# Antibody variants against ribosomal protein bS18

The site on the small ribosomal subunit protein bS18 from Nitrospirota poses a mixed chemical problem. Lysines and arginines lie among aromatic and aliphatic side chains, across both helices and loops, so a binder has to cover nonpolar surface while accommodating the charges beside it. Every structure and binding effect described here is a computational prediction, not a measurement.

Target sequence: MVEEQRRRVIDDTTPVDWKNVEWLRKFLTEHGRILPRRLTGNSWQRQREIARAIKRARHMALLPFGGRLNADRNRI

Starting antibody Fv: VH: QVQLVQSGAEVKKPGASVKVSCKASGYNFEDNLIHWVRQAPGQGLEWMGRIIFNLNFTKYAPRLQDRVTMTRDTSTSTVYMELSSLRSEDTAVYYCARNFFTNMDYWGQGTTVTVSS VL: DVVMTQSPLSLPVTLGQPASISCKSSQSLEDDTGDNMLNWFQQRPGQSPRRLIYEASERSSGVPDRFSGSGSGTDFTLKISRVEAEDVGVYYCMQNLVAVQTFGQGTRLEIK

A model of the two together, with the target as the first chain:
Amino acid sequence: MVEEQRRRVIDDTTPVDWKNVEWLRKFLTEHGRILPRRLTGNSWQRQREIARAIKRARHMALLPFGGRLNADRNRI
Amino acid sequence: QVQLVQSGAEVKKPGASVKVSCKASGYNFEDNLIHWVRQAPGQGLEWMGRIIFNLNFTKYAPRLQDRVTMTRDTSTSTVYMELSSLRSEDTAVYYCARNFFTNMDYWGQGTTVTVSS
Amino acid sequence: DVVMTQSPLSLPVTLGQPASISCKSSQSLEDDTGDNMLNWFQQRPGQSPRRLIYEASERSSGVPDRFSGSGSGTDFTLKISRVEAEDVGVYYCMQNLVAVQTFGQGTRLEIK
Repeated sequence: MVEEQRRRVIDDTTPVDWKNVEWLRKFLTEHGRILPRRLTGNSWQRQREIARAIKRARHMALLPFGGRLNADRNRI
Repeated sequence: QVQLVQSGAEVKKPGASVKVSCKASGYNFEDNLIHWVRQAPGQGLEWMGRIIFNLNFTKYAPRLQDRVTMTRDTSTSTVYMELSSLRSEDTAVYYCARNFFTNMDYWGQGTTVTVSS
Repeated sequence: DVVMTQSPLSLPVTLGQPASISCKSSQSLEDDTGDNMLNWFQQRPGQSPRRLIYEASERSSGVPDRFSGSGSGTDFTLKISRVEAEDVGVYYCMQNLVAVQTFGQGTRLEIK
């Protein structure tokens, strides 16, 4: 458990694009997990759209996979 | 029409290397992700790694990472898998495959590699 | 690596009867969107594999509805409601939760 202190990220003007990895990184913790909606300030619809784009980018190896970054002995 | 056409069968001696090709056609390969999967005779599927074509990013199975290299040639829309220091247990059918995760499931025809002394 | 364990490894089934194949993972396959990153593949004799199920329960295009996937976390099941002769082959589960992907050992389905 790393303290992921991210300021609220509100960007209603940028189109959600799974190839725009620098923009998508704004919605990830330092460990590559998707920031919860409370911390991003996005609408429910926009949060889901961003989450789907991030998942596709992970599949295409543009972003790291979340939820498995805190491995002790077997660092990836 | 999407096609993945692999190079022909190979017979190698222990200690040698083999390089199998997989030529993609019939789609926009800019977003192309190619996996390599092998299957020893009578055995299950083993994921070897994948290459992201336009980024030239590779990820290998840890068991093989010291011996496998994946490359690509943008001019011919071809990816390559090279396996070095061959052993008899590397005898297998080698498959390239596209889009395991998404709604498209395209596999090459397979390339038989036989390693025998 | 995420270890995938299938059971049974050999599954003789009478035509028209149901079949069930289990796949267990060494860790949860649930990602941070709540989806389970588990796939099922079929390999008929002499053929390349084909994907049947993705995200644990979603059928790939062209897969008959007698195939269904279920489960979450670490425990997953592929079911065939009524086995047909064309279903003979080996079935593999595979995880794509992380970049290094891994298959189960396979389950050989036979008609008997």

Numbering is sequential along each chain. Antibody residues are marked heavy or light, and all others belong to the target. Each design is made from, and compared with, the parent, meaning the best design so far.

## The CDRs around His59, Trp18 and Phe65

The first design combines heavy Thr102Ile with light Met37Phe, and predicted binding is weaker. In the parent, heavy Thr102 in CDR-H3 rests against target His59, while light Met37 in CDR-L1 grazes Lys55. The variant cannot be placed reliably on the target. Added bulk may crowd this region, but neither mutation can be singled out, and neither is kept.

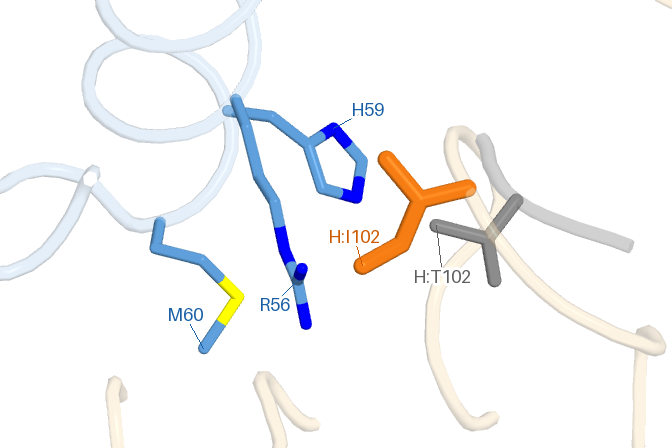
Heavy Thr102Ile is laid onto the parent's pose, with the old side chain gray, the new one orange, and target Arg56, His59 and Met60 blue. Dashes in these pictures mark polar contacts in a single prediction; only those that persist from model to model count as bonds in the text.

With heavy Asn32Ser, heavy Asn54Phe and light Leu97Phe, predicted affinity rises sharply. Heavy Asn54 in CDR-H2 has no stable partner, whereas its replacement lies against Trp18, Lys19 and Leu62. Light Phe97 in CDR-L3 turns a marginal contact with Phe65 into a full one, and heavy position 32 still only brushes Met60. The two rings plausibly bury more nonpolar surface, though their contributions are not isolated.

The pose also shifts. Heavy Asn99 gains a hydrogen bond to the His59 backbone, and light Asp31 and light Met37 reach Phe65. Packing is lost between heavy Ile52 and Met60, light Asp32 and Ile34, and light Ala99 and Phe65. This design becomes the parent.

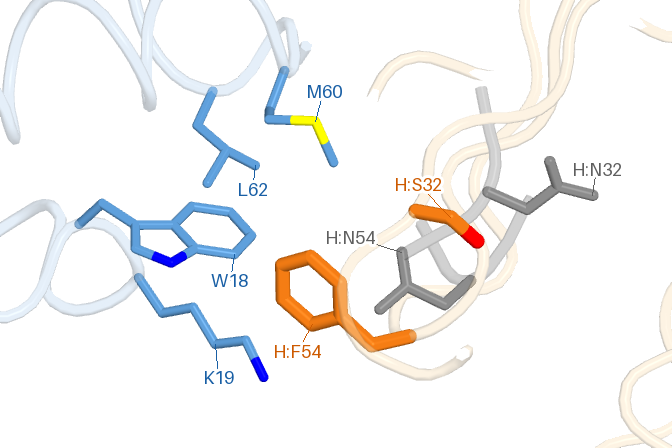
Heavy Asn54Phe and heavy Asn32Ser are shown with target Trp18, Lys19, Met60 and Leu62.

Light Asp35Phe with light Phe97Ile is predicted to impair binding severely. The first mutation removes a CDR-L1 salt bridge to Lys55, and the second removes the ring beside Phe65. No dependable pose emerges. A bulky nonpolar group may be a poor neighbor for the lysine, but the two effects cannot be separated. The parent stays.

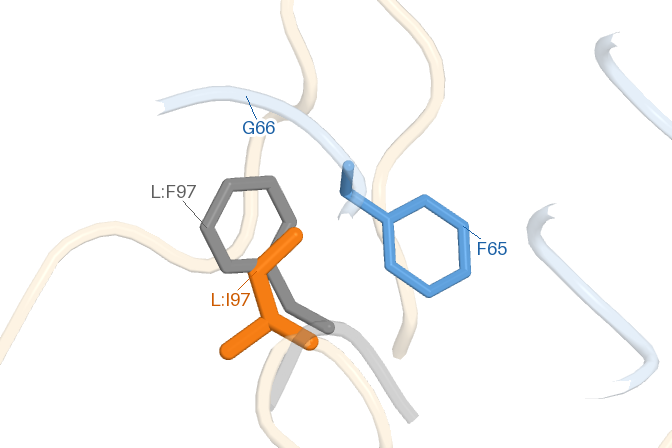
Light Phe97Ile is shown beside target Phe65 and Gly66.

## The interface rim and the His59 region

Heavy Glu30Lys with light Thr33Ile leaves predicted affinity about level. The charge reversal in CDR-H1 gives up only a faint contact with Lys19. Light Thr33 skims Ile34, Lys55 and Arg58, while isoleucine settles against Ile34. These peripheral changes may be minor or may cancel, and they are not carried forward.

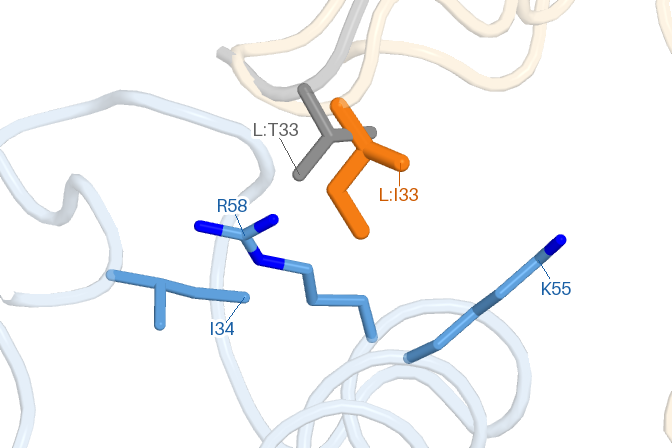
Light Thr33Ile is shown with target Ile34, Lys55 and Arg58.

Heavy Phe53Ile, on its own, outperforms the parent in silico. Neither side chain at this CDR-H2 position holds a consistent contact with the target, so the contacts do not explain the gain. An indirect effect on the loop that carries heavy Ile52 and heavy Phe54 is possible. The mutation is kept.

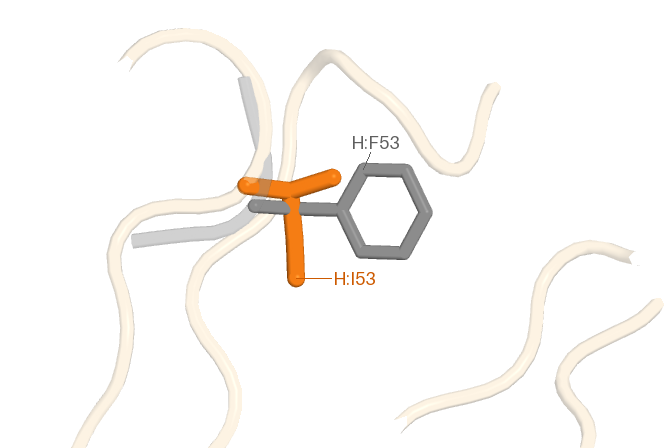
Heavy Phe53Ile is shown with no target residue close enough to draw.

Adding heavy Asn103Gly and light Met37Ile makes predicted binding stronger. Light Ile37 keeps the methionine's contact with Phe65 and adds one with His59. Heavy position 103 in CDR-H3 stays at the fringe of His59. A compact branched side chain may fit well between the two target rings, although glycine could also help by freeing space. Both mutations enter the parent.

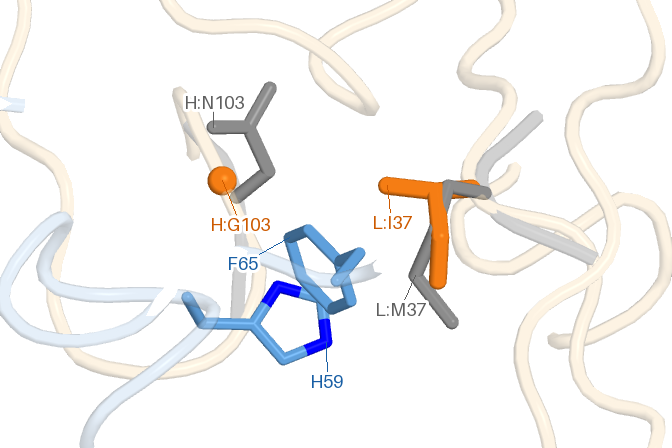
Light Met37Ile and heavy Asn103Gly are shown with target His59 and Phe65.

The design with heavy Ser32His, heavy Asn99Ser and light Asp31Leu is far inferior by the score. In the parent, heavy Ser32 lies just within reach of Met60, heavy Asn99 hydrogen bonds to the His59 backbone, and light Asp31 meets Phe65. The variant's pose is too uncertain to read. Serine may be too short for the backbone bond, or histidine too large for its place in CDR-H1. All three are dropped.

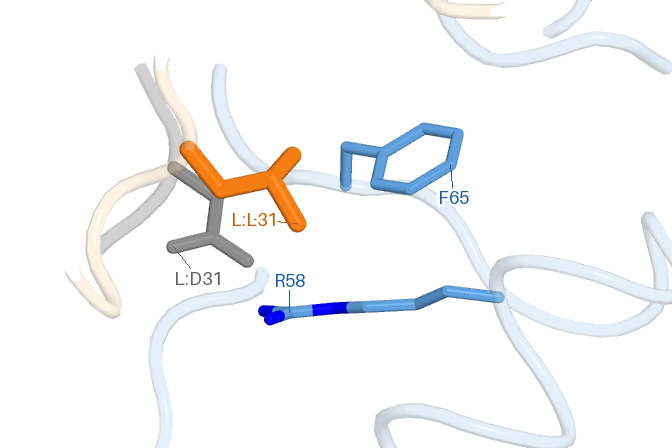
Light Asp31Leu is shown near target Arg58 and Phe65.

## The heavy chain at Trp18, Leu62 and the C-terminus

Predicted affinity falls with heavy Arg50Glu, heavy Phe54Asp and light Ala99Asn. Heavy Asp54 forms a salt bridge with Lys19 but gives up the ring's contacts with Trp18 and Leu62. Heavy position 50 loses its hydrogen bond to the Ile76 backbone and only grazes Ala61, while light position 99 moves from Ile76 to Asn74. Other CDR-H2 residues pick up contacts with Ala61, Leu62 and Ile76. The new interactions apparently fail to repay the combined losses, and the parent stands.

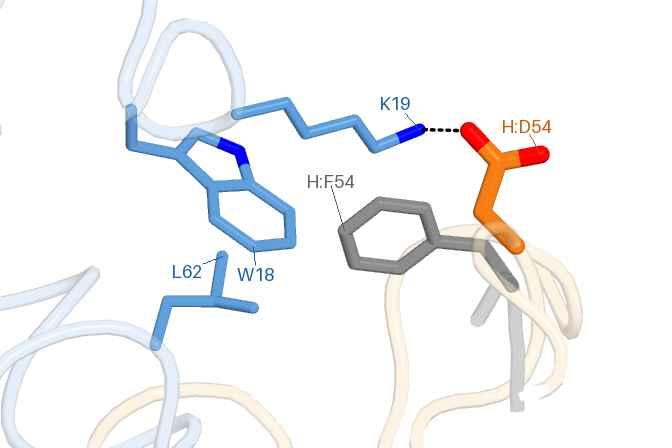
Heavy Phe54Asp is shown with target Trp18, Lys19 and Leu62.

Heavy Phe101Tyr performs about the same as the parent in silico. The CDR-H3 phenylalanine spans Trp18, Arg56 and Met60. Tyrosine retains only Arg56, while light Asp32 gains a contact with Gly66. The added hydroxyl seems tolerable without offering an advantage, so phenylalanine remains.

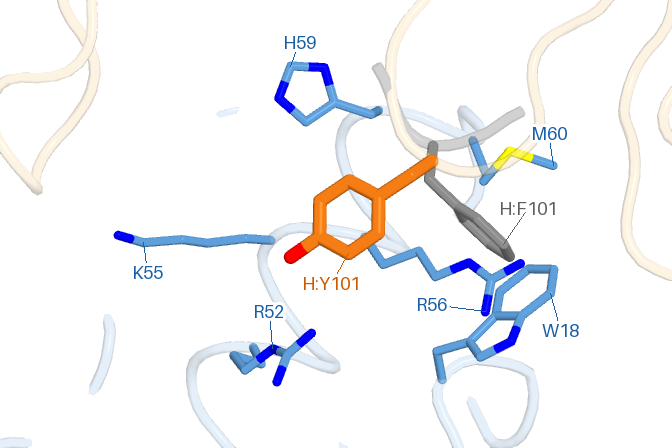
Heavy Phe101Tyr is shown among target residues including Trp18, Arg56, His59 and Met60.

Heavy Ile52Glu alone makes predicted binding much weaker. Isoleucine covers Ala61 and Leu62, whereas glutamate reaches only Leu62. Nearby, heavy Phe54 loses both Trp18 and Leu62, and new contacts from heavy Leu33, heavy Arg50 and heavy Leu55 do not compensate. A carboxylate is probably costly to strip of water on this nonpolar patch, and it appears to unsettle the neighboring ring. Isoleucine is retained.

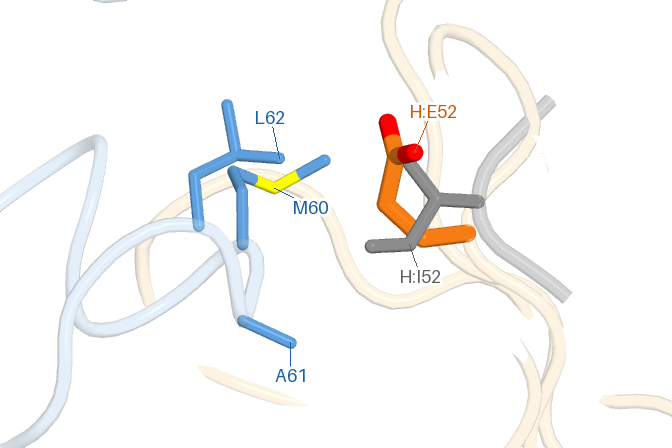
Heavy Ile52Glu is shown against target Met60, Ala61 and Leu62.

For heavy Phe57Lys, predicted affinity is essentially unchanged. The phenylalanine only skims the target's last residues, Asn74, Arg75 and Ile76, and lysine finds no lasting partner. This edge of CDR-H2 seems to contribute little, and the mutation is not adopted.

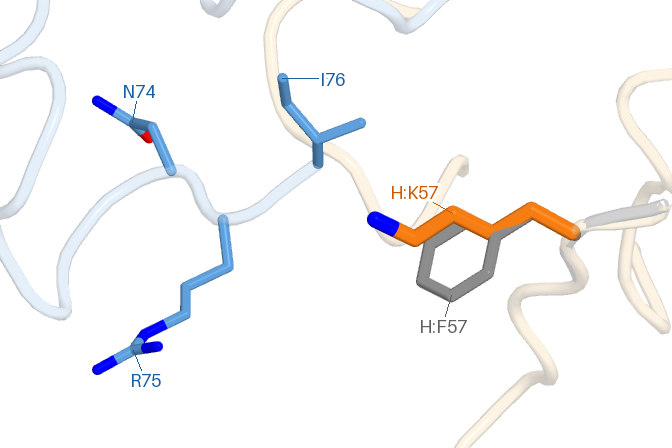
Heavy Phe57Lys is shown near target Asn74, Arg75 and Ile76.

## CDR-H1, CDR-L1 and their neighbors

Heavy Leu33Phe with light Asp32Ser underperforms by a wide margin in silico. Heavy position 33 contacts Met60 with either side chain. Light Asp32 lies against Arg33, bonds to the Ile34 backbone and forms a salt bridge with Arg58. Serine instead hydrogen bonds to Arg58 and the backbones of Gly32 and Phe65. Elsewhere, heavy Asp31 gains a backbone bond to Arg56, and heavy Ile52 loses Ala61. The larger ring may disturb heavy-chain packing, though the rearranged light-chain bonds could also matter. The parent is unchanged.

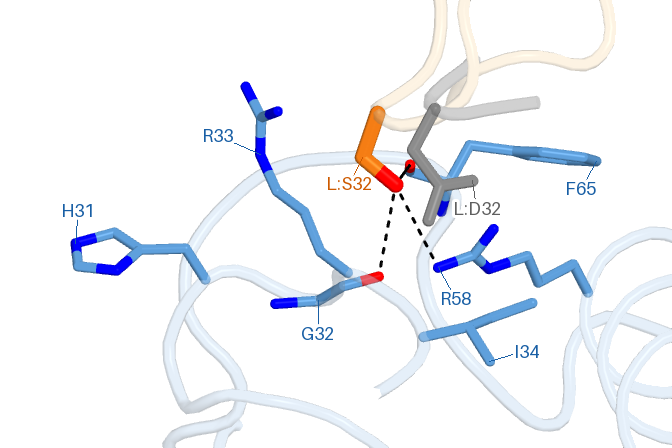
Light Asp32Ser is shown with target residues including Gly32, Arg33, Ile34, Arg58 and Phe65.

With heavy Ser32Met, heavy Asn99Val and light Thr33Tyr, predicted affinity falls steeply. Valine cannot make the side-chain hydrogen bond to the His59 backbone, and methionine remains as marginal to Met60 as serine. Light Tyr33 leans on Ile34, but light Asp32 loses its bond to that residue's backbone. In CDR-H3, heavy Phe101 trades Arg56 for His59, and heavy Phe100 reaches Met60. The extra packing may be a poor exchange for the hydrogen bonds. None of the mutations is kept.

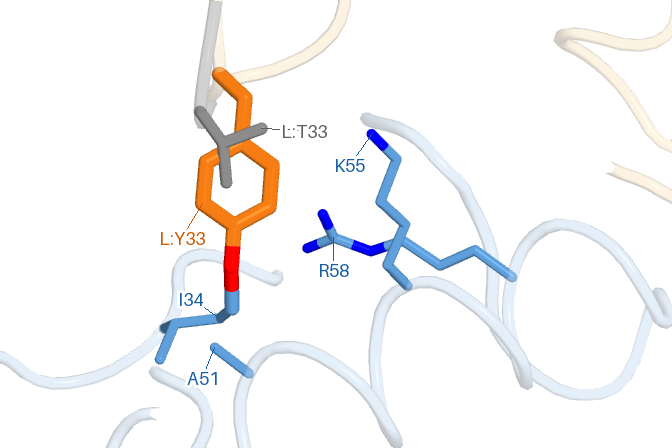
Light Thr33Tyr is shown with target Ile34, Ala51, Lys55 and Arg58.

Together, heavy Asp31Pro, heavy Phe57Leu and light Ile37Tyr are predicted to impair binding greatly. Heavy Asp31 in the parent touches Trp18 and pairs with Lys19, light Ile37 meets His59 and Phe65, and heavy Phe57 is peripheral. The variant has no trustworthy pose. Proline removes the charge and restricts the backbone, while tyrosine may crowd its site, as suspected for light Met37Phe. The design is set aside.

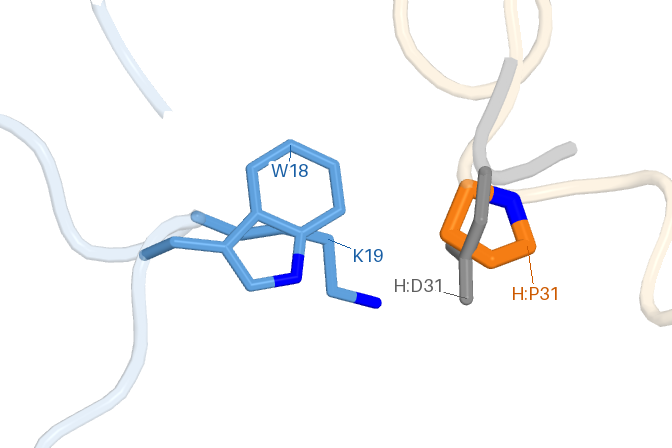
Heavy Asp31Pro is shown beside target Trp18 and Lys19.

## The light chain around Phe65

Light Asp32Asn with light Phe97Arg is about equal to the parent by the score. Asparagine replaces the Arg58 salt bridge with a hydrogen bond. It loses the Ile34 backbone bond but bonds with Gly32, Arg33 and Phe65 and touches Gly66. Light Arg97 still lies against Phe65, plausibly through its long chain or flat guanidinium group. Neither the charge nor the ring looks indispensable in this pairing, but the parent is retained.

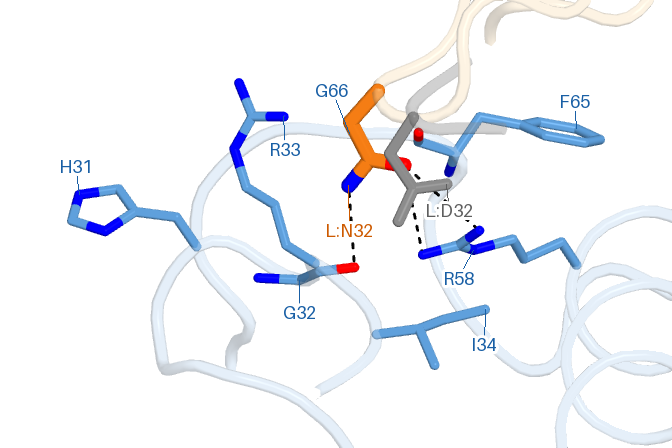
Light Asp32Asn is shown with target residues including Gly32, Arg33, Arg58, Phe65 and Gly66.

Heavy Thr102Val, light Asp31Ile and light Phe97Leu leave predicted binding much as it is. Heavy Val102 sits more firmly against His59 than threonine does. Both light-chain replacements keep contact with Phe65, and the leucine also reaches Arg73. Heavy Asp31 gains a backbone bond to Arg56, while light Asp35 loses its salt bridge to Lys55. Gains and losses may balance, and the mutations are not carried forward.

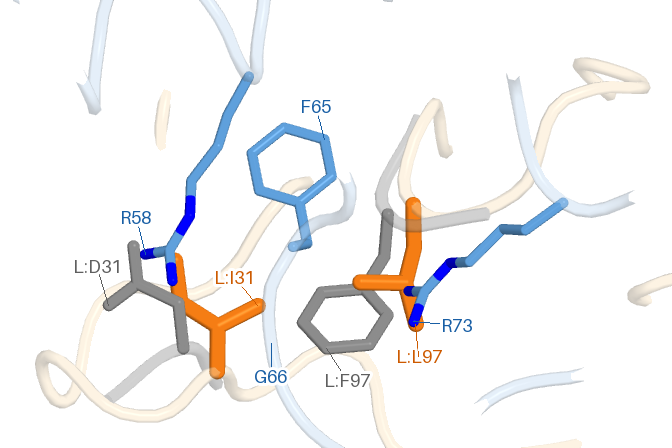
Light Phe97Leu and light Asp31Ile are shown with target Arg58, Phe65, Gly66 and Arg73.

## The whole interface

The best design carries Asn32Ser, Phe53Ile, Asn54Phe and Asn103Gly in the heavy chain, with Met37Ile and Leu97Phe in the light chain. Its predicted binding is far stronger than that of the starting Fv, and its modelled interface is moderately confident.

Final sequence: VH: QVQLVQSGAEVKKPGASVKVSCKASGYNFEDSLIHWVRQAPGQGLEWMGRIIIFLNFTKYAPRLQDRVTMTRDTSTSTVYMELSSLRSEDTAVYYCARNFFTGMDYWGQGTTVTVSS VL: DVVMTQSPLSLPVTLGQPASISCKSSQSLEDDTGDNILNWFQQRPGQSPRRLIYEASERSSGVPDRFSGSGSGTDFTLKISRVEAEDVGVYYCMQNFVAVQTFGQGTRLEIK

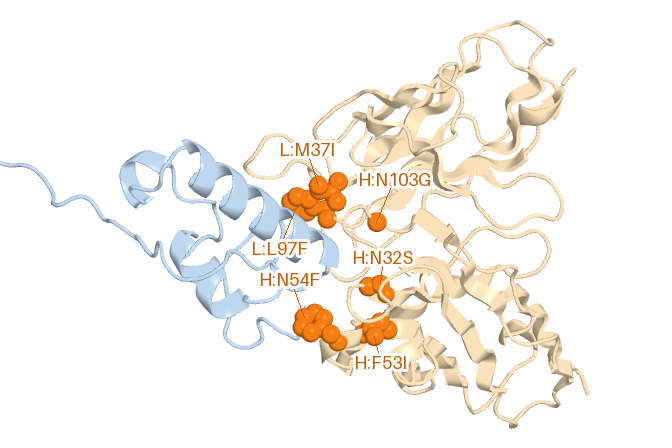
The final complex is shown with the target pale blue, the binder pale orange, and side chains that differ from the start as orange spheres.

The predictions favor nonpolar cover for target Trp18, Met60, Ala61 and Leu62, supplied by aliphatic heavy Leu33 and heavy Ile52 and by aromatic rings at heavy positions 54 and 101. Against His59 and Phe65 they favor compact light Ile37. Light positions 31 and 97 also meet Phe65 but accept more varied chemistry in some combinations. Away from direct contact, isoleucine is preferred to phenylalanine at heavy position 53.

Around these patches, the favored design pairs heavy Asp31 with Lys19, light Asp35 with Lys55, and light Asp32 with Arg58, although each light-chain salt bridge is absent from a design that fares about as well. Heavy Asn99 and heavy Arg50 hydrogen bond to the target backbone, and light Glu55 bonds to His59.

The clearest thing to avoid is a carboxylate at heavy position 52. With less certainty, because the mutations come in groups, the predictions also disfavor aromatic rings at light positions 35 and 37 or heavy position 33, proline at heavy 31, aspartate at heavy 54, and replacing heavy Asn99 while enlarging heavy Ser32.